The starting design was a 72-residue minibinder that lay with two helices against its target, an Rrf2 family protein from Eggerthellales.

Target sequence: MLVSTKGRYALRAVVDIAENSRVDRVSLRSVAERQGISDKYLEAIIKPLVVAGILASVRGKNGGYQLARPASDITAGDVIRAVEGEVASAPCSAEGEPCERASMCRTVRFWMGLENVVDQYLDATNIADLAVPDLAGNDYVI

Starting sequence: GPETPEQKRARHARMVYIAGFMLNKAQQKLARHKKGHKKAGSEEGRQIVEKEARYVARFARIYAKAVEELNQ

Co-folded model of the target and the binder:
């Protein structure tokens, strides 16, 4: 399983926050409104992103959310894994340990090779690549 | 029927490959979480990093054993 609806909205939310928290933090409600999802659903998406160190919660009167680190340091893969979990192809144990059955499998290299390609793809794009450039299109009077 | 010496070596080589891949993936996961939680500094983040470090150590032992068995 590569990306679910949760993963798609997680990536949209992180990009939204990257674009809209450049001056002030963004509220959960404003992100939910722009993205067309409920506050409750967005809360469920944001929680693992804060735990993973992708987003930071800022308390207080002008509180909200912002990126916990630069947009160029956050890959799409970081976001997807935080809400979807690690990509996995075929370990046989509850803890993801290799098992003798996997070592008997003639196709194991094929499946683990696919997992590696997926991880590389997920990490090829960072949030700065997806966000609208801050310096472009500034409109100054005078 | 019984496994030939060639089939046994191939099975051991696959186990080394599997264990090595999982060790590398665990190391990458640990590195990512160290990066994210070093800045945050939370107790929850520290516990996640400690858990992932234990997985890395476990897979390192499994990898080392698999390599030893292949070379016997």

All structures and outcomes described here were computed predictions, and none was tested experimentally. The binder's first helix supplied most of the interface, running from target Ser103 past Met112 and Glu86 to Arg69. Its second helix rested mainly on the target loop from Glu95 to Pro98. Each variant was made from, and compared with, the best design up to that point, termed the parent sequence.

Met22Trp replaced a first-helix methionine that lay against target Gly96, Glu97 and Pro98. Introducing it was predicted to leave binding about the same, and the parent sequence was kept. The variant could not be placed reliably on the target, so how the larger ring might fit remained unclear.

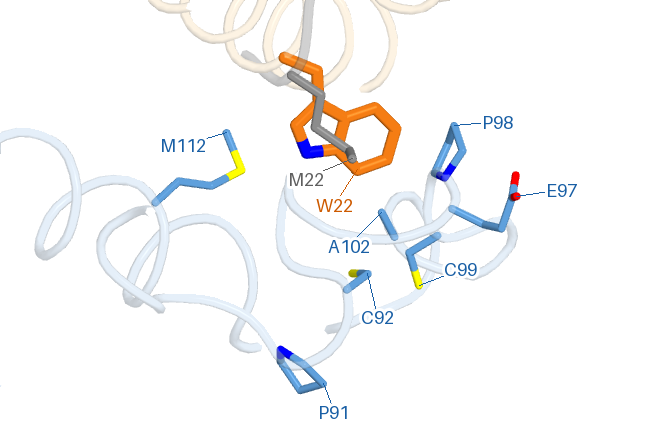
Met22Trp near target Glu97, Pro98 and Met112, with the old side chain in gray, the new one in orange and target residues in blue. Throughout, dashed lines are the polar contacts of just the one model drawn; the text follows the consensus of the predictions, so the two can differ.

Ile18Leu+His37Asp altered two first-helix positions. Ile18 touched target Ala102, Ser103, Val108 and Met112, whereas His37 had no consistent partner. The pair amounted to a predicted setback and was dropped. No dependable bound structure emerged, and this variant alone could not separate the change in hydrophobic shape from the added negative charge.

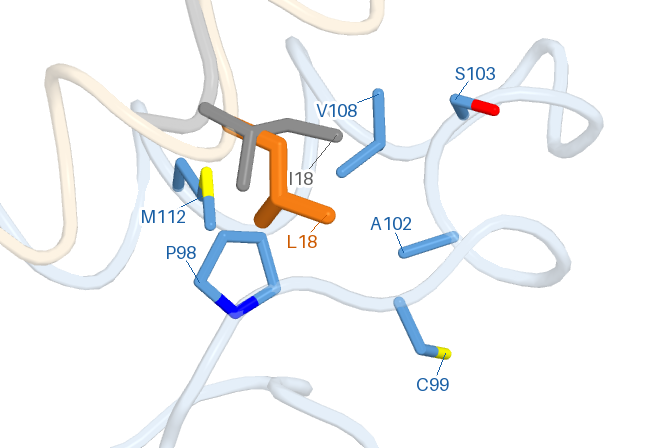
Ile18Leu, overlaid on the parent's pose, near target Ala102, Val108 and Met112.

Arg14Gln replaced a first-helix arginine that hydrogen-bonded to the backbone of target Ser103, touched Val108 and lay near the positively charged Arg106. After this substitution, the binder was predicted to hold the target far more tightly, and the variant became the parent sequence. Gln14 hydrogen-bonded to target Arg109 and to the backbone of Ala102 and Cys105, while still touching Ser103 and Val108. The neutral amide, which can both donate and accept hydrogen bonds, probably suited these partners while also relieving charge repulsion.

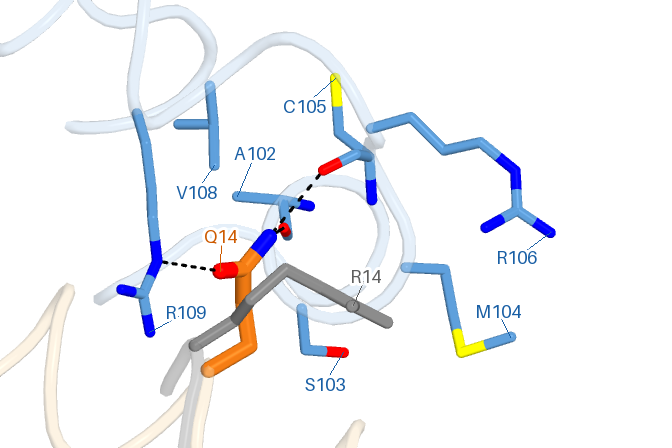
Arg14Gln among target Ala102, Ser103, Cys105, Arg106 and Arg109.

Ile18Leu was next made alone, at a position that now contacted target Pro98, Ala102, Val108 and Met112. The resulting binder was expected to bind less tightly, so Ile18 stayed. Leucine kept the other contacts but no longer reached Pro98. Because the two side chains are isomers, the result suggested that this hydrophobic patch was sensitive to where the side chain branched.

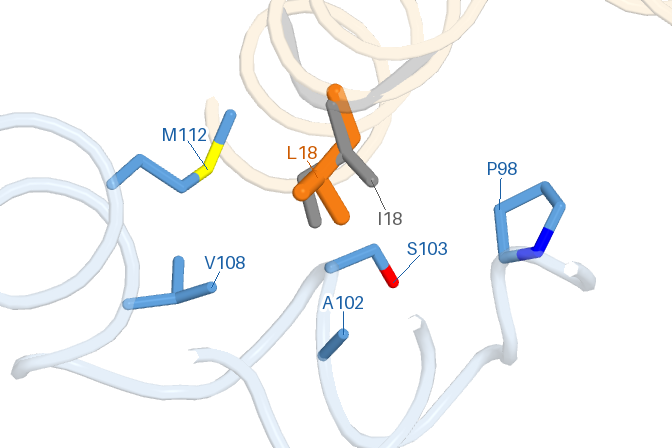
Ile18Leu beside target Pro98, Ala102, Val108 and Met112.

Arg32Lys changed a first-helix arginine that formed a salt bridge with target Glu86 and lay against Arg81 despite their like charges. The computed verdict was a severely impaired binder, and the substitution was rejected. The variant had no well-defined placement. Positive charge alone appeared insufficient, perhaps because lysine lacks the flat guanidinium group that can pair with a carboxylate while stacking on another arginine.

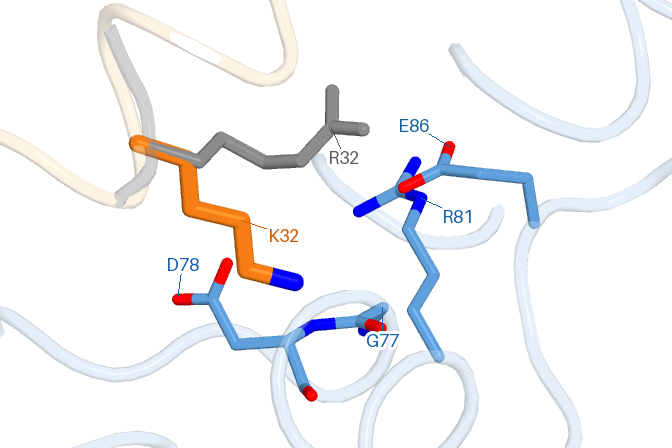
Arg32Lys, overlaid on the parent's pose, near target Asp78, Arg81 and Glu86.

Arg11Met replaced an arginine early in the first helix that rested on target Ser103 and Met104. Introducing it lowered predicted binding sharply, and Arg11 was retained. The bound arrangement was too uncertain to show why, although a hydrophobic side chain may have been a poor substitute for a charged one at this end of the interface.

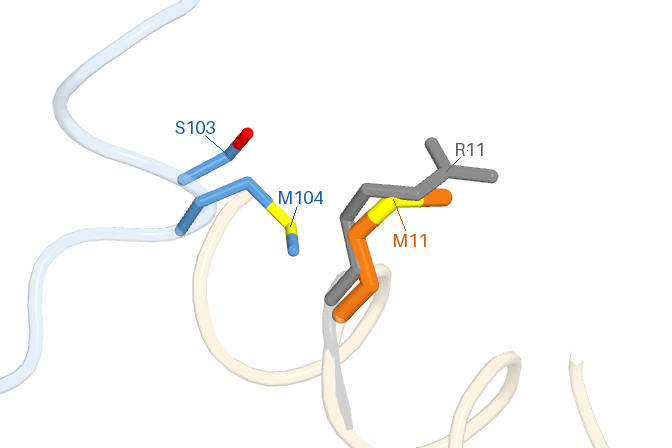
Arg11Met, overlaid on the parent's pose, beside target Ser103 and Met104.

Phe59Leu exchanged a second-helix ring that contacted target Gly96 for a smaller aliphatic group. This was a predicted improvement, and it entered the parent sequence. Leu59 only grazed Gly96 and Pro98, but binder Tyr55 gained packing and a backbone hydrogen bond with target Gly96, and binder Arg58 bonded to the backbone of target Glu95. The smaller residue may have let its neighbors settle against the loop.

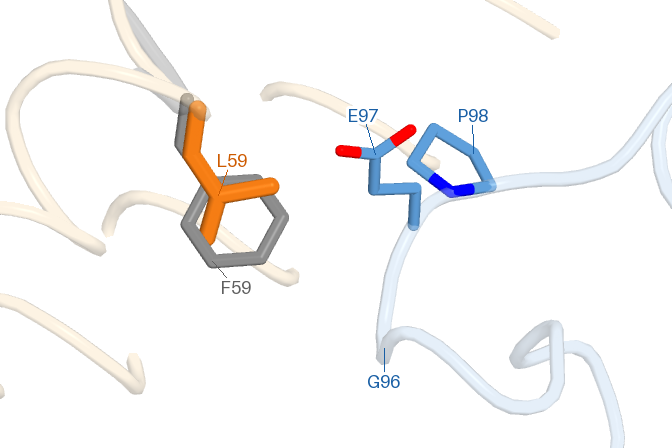
Phe59Leu beside target Gly96, Glu97 and Pro98.

Phe21Ile+Met22Phe altered adjacent residues in the middle of the first helix. Phe21 lay on target Met112, Glu115 and Asn116, and Met22 on Glu97 and Pro98. Following these substitutions, the binder was expected to bind much less tightly, and neither was kept. Ile21 reached only Met112, while Phe22 contacted target Ala90, Pro98 and Met112. Further along, binder Lys25 traded its hydrogen bond to Asn116 for a salt bridge with Glu115, and Lys29 left target Glu86. Loss of the broad ring at position 21 was a plausible cause, given that position 22 had tolerated tryptophan, but neither substitution was examined alone.

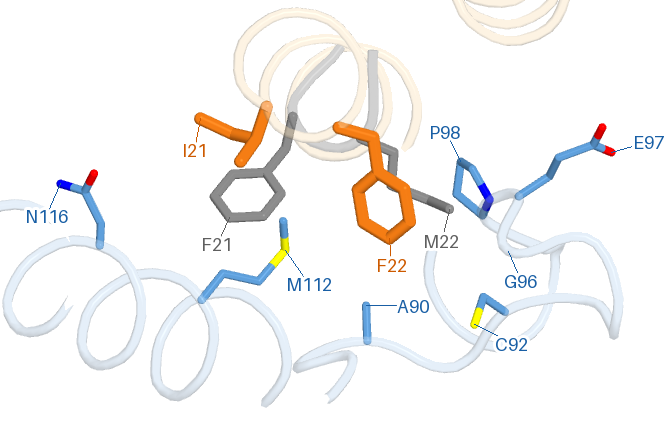
Phe21Ile+Met22Phe near target Ala90, Glu97, Pro98, Met112 and Asn116.

Lys25Gly+Ile62Leu changed one residue in each helix. Lys25 hydrogen-bonded to target Asn116 and formed a salt bridge with Asp119, while Ile62 rested on Glu97 and Pro98. The variant was judged greatly impaired in predicted binding and was set aside. It gave no trustworthy bound structure. Glycine would remove the lysine's interactions and could destabilize the helix, but the altered branching at position 62 might also have contributed.

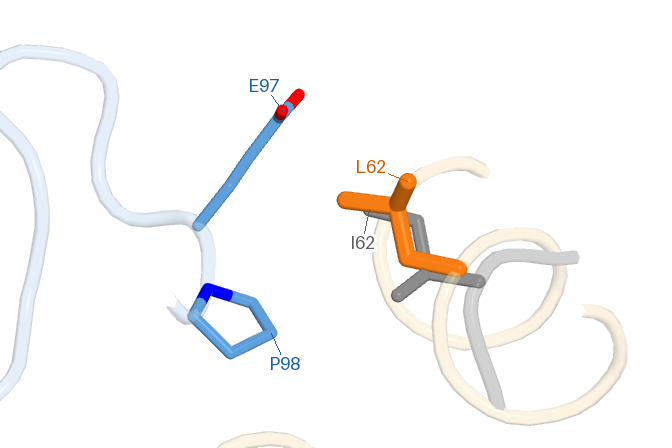
Ile62Leu, overlaid on the parent's pose, beside target Glu97 and Pro98.

His12Arg replaced a first-helix residue that made no persistent contact with the target. Introducing it left predicted binding essentially intact, and the parent sequence was unchanged. Arg12 likewise found no lasting partner, which probably explained the indifference. Binder Arg11 gained a salt bridge with target Glu100, and Met15 also touched that glutamate, without evident net benefit.

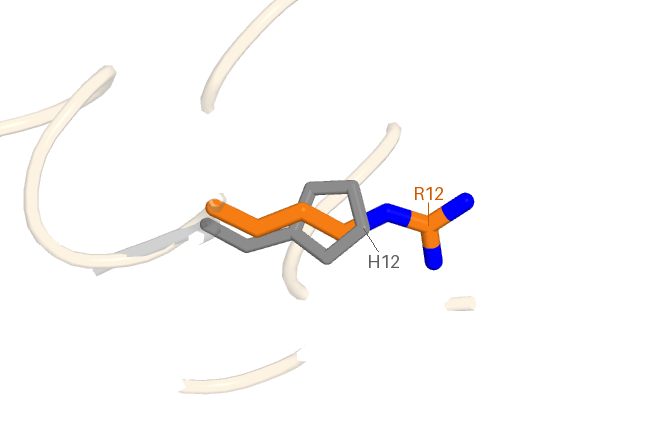
His12Arg, with no target residue close enough to be drawn.

Gln14Met+Lys35Arg affected opposite ends of the first helix. Gln14 hydrogen-bonded to target Arg109 and the backbone of Ala102, Ser103 and Cys105, and Lys35 leaned on target Arg69. Together the substitutions were a large predicted setback and were discarded. The new contacts could not be assigned with confidence. Methionine cannot reproduce the amide's hydrogen bonds, which offered a likely explanation, although an effect of Arg35 could not be excluded.

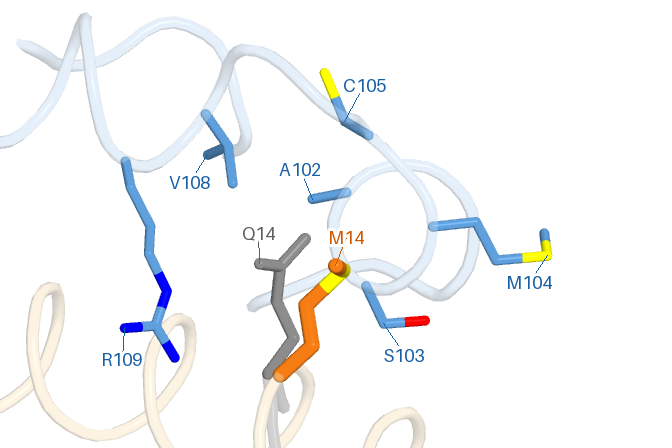
Gln14Met, overlaid on the parent's pose, among target Ala102, Ser103, Cys105 and Arg109.

Gln14Asn kept the amide that made those hydrogen bonds but shortened the side chain by one methylene group. After this change, the modelled binder held the target more loosely than the parent sequence did, so Gln14 remained. Asn14 bonded to and touched only Ser103, losing target Ala102, Cys105, Val108 and Arg109. New contacts from binder Arg32 to target Asp78 and from binder Ile48 to target Val51 did not compensate. The site apparently required glutamine's reach as well as its chemistry.

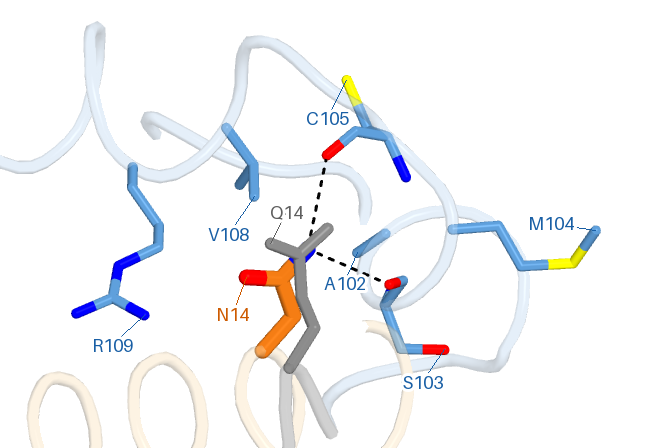
Gln14Asn near target Ala102, Ser103, Cys105, Val108 and Arg109.

Lys39Ala+Gly45Ser flanked the turn between the binder's helices. Lys39 had no stable target contact in the parent sequence, and Gly45 only brushed target Val51. Following these substitutions, the binder was predicted to bind far more tightly, and both were carried forward. Ala39 nestled against target Gly53 and Ala68, while Ser45 still made only marginal contact with Val51. Binder Lys35 gained contact with target Asp73, and Arg11 formed a salt bridge with target Glu100. A small, uncharged residue near target Arg69 may have allowed a closer approach, but the share owed to each substitution was unresolved.

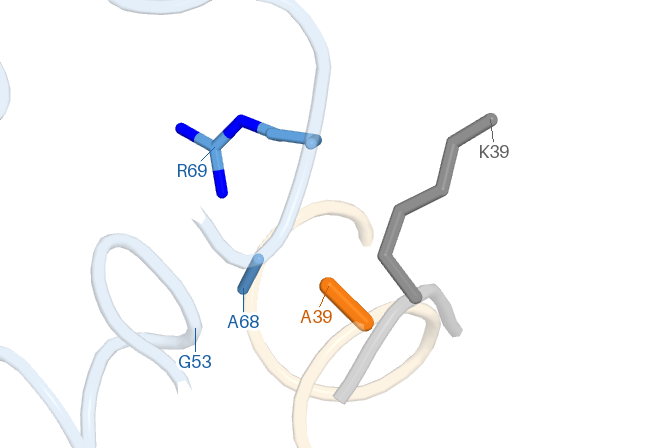
Lys39Ala beside target Gly53, Ala68 and Arg69.

Leu59Phe restored the original ring where leucine lightly touched target Gly96 and Pro98. The computed verdict was an equivalent binder, and Leu59 stayed in the parent sequence. Phe59 skimmed Glu95 and Gly96, while binder Arg11 lost its salt bridge to target Glu100, and Met22 and Lys25 lost packing against target Glu97 and Glu115, respectively. Leucine's earlier advantage may have depended on the surrounding sequence; the contacts did not explain the difference.

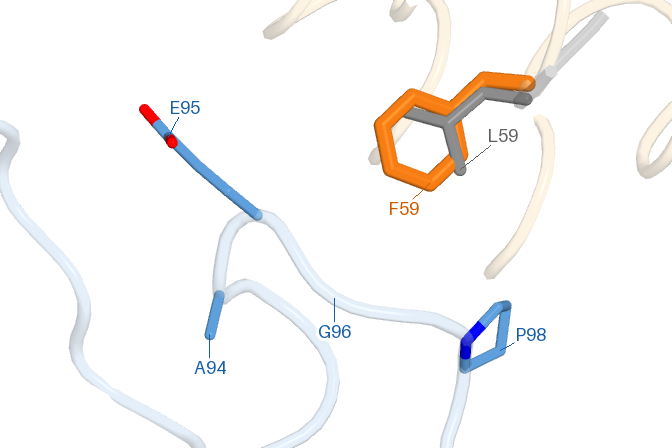
Leu59Phe near target Glu95, Gly96 and Pro98.

Arg11Tyr+Ser45Trp placed aromatic residues at both ends of the interface. Arg11 paired with target Glu100 and touched Met104, and Ser45 lay at the edge of target Val51. Introducing the pair was predicted to lower binding greatly, and it was not adopted. Tyr11 lay on Glu100 and Ser103 without a salt bridge, while Trp45 covered Val51 and Ala52 and hydrogen-bonded to the Val51 backbone. Binder Gln14 lost its bond to target Ala102, and Glu44 its contact with Val51. The lost charge, the added bulk or both may have outweighed the new contacts.

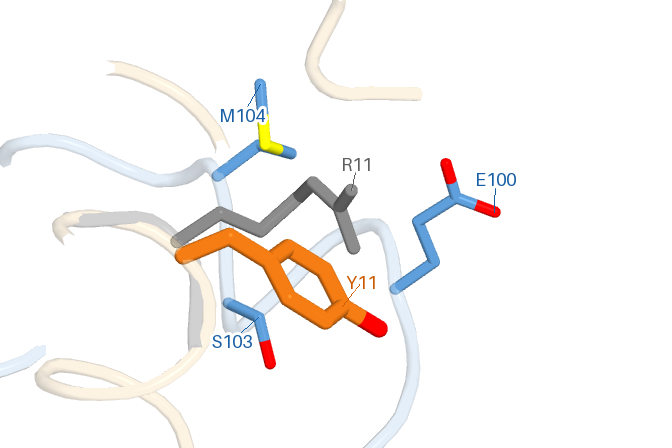
Arg11Tyr beside target Glu100, Ser103 and Met104.

Lys29Leu replaced a first-helix lysine that lay against target Glu86. The result was a major predicted setback, and Lys29 was kept. Leu29 contacted both Arg81 and Glu86, while binder Arg32 lost its packing on Arg81 and switched its salt bridge from Glu86 to target Asp78. Leucine probably removed a favorable charge beside Glu86 and also displaced the neighboring arginine.

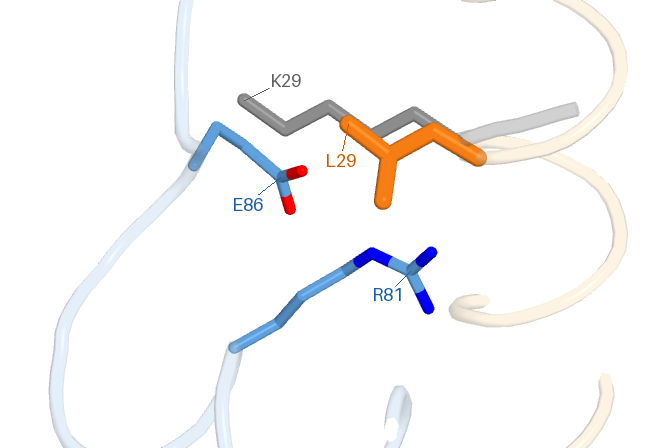
Lys29Leu beside target Arg81 and Glu86.

The best design in the series was Arg14Gln+Lys39Ala+Gly45Ser+Phe59Leu. It ranked far above the starting design in predicted binding, and its interface was modelled with confidence.

Final sequence: GPETPEQKRARHAQMVYIAGFMLNKAQQKLARHKKGHKAAGSEESRQIVEKEARYVARLARIYAKAVEELNQ

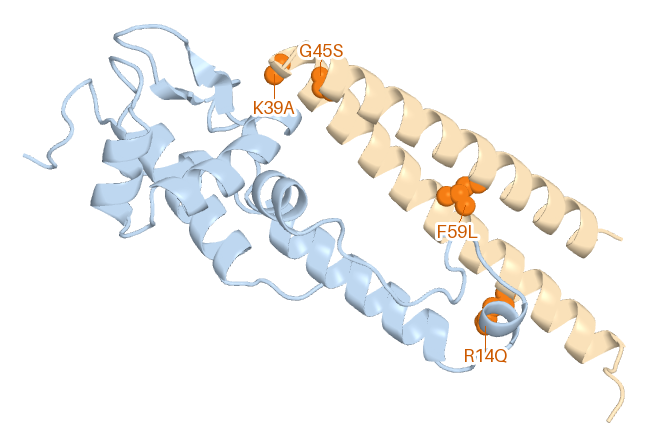
The whole final complex, with the target in pale blue, the binder in pale orange and the side chains that differ from the start as orange spheres.

Overall, the predictions favored a first helix with a hydrophobic center flanked by specific polar contacts. In the center, binder Tyr17, Ile18 and Phe21 covered target Met112 and its neighbors, with isoleucine preferred over leucine at position 18. Position 14 was best served by glutamine, a neutral amide long enough to reach target Arg109 and the backbone from Ala102 to Cys105. Basic binder residues faced the target's acidic ones: Arg11 at Glu100, Lys25 at Asp119, Lys29 and Arg32 at Glu86, and Lys35 at Asp73. Near the turn, the small residues Ala39 and Ser45 were favored as a pair. On the second helix, Tyr55, Arg58 and Ile62 held the target loop from Glu95 to Pro98, with leucine at position 59 matching or exceeding phenylalanine.

The predictions disfavored shortening Gln14, exchanging Arg32 for lysine, and putting hydrophobic residues in place of Arg11 or Lys29. Evidence against losing the Phe21 ring or the Lys25 side chain, or adding bulk at position 45, came only from paired substitutions. Larger side chains at positions 12 and 22 were tolerated as single changes but brought no predicted gain.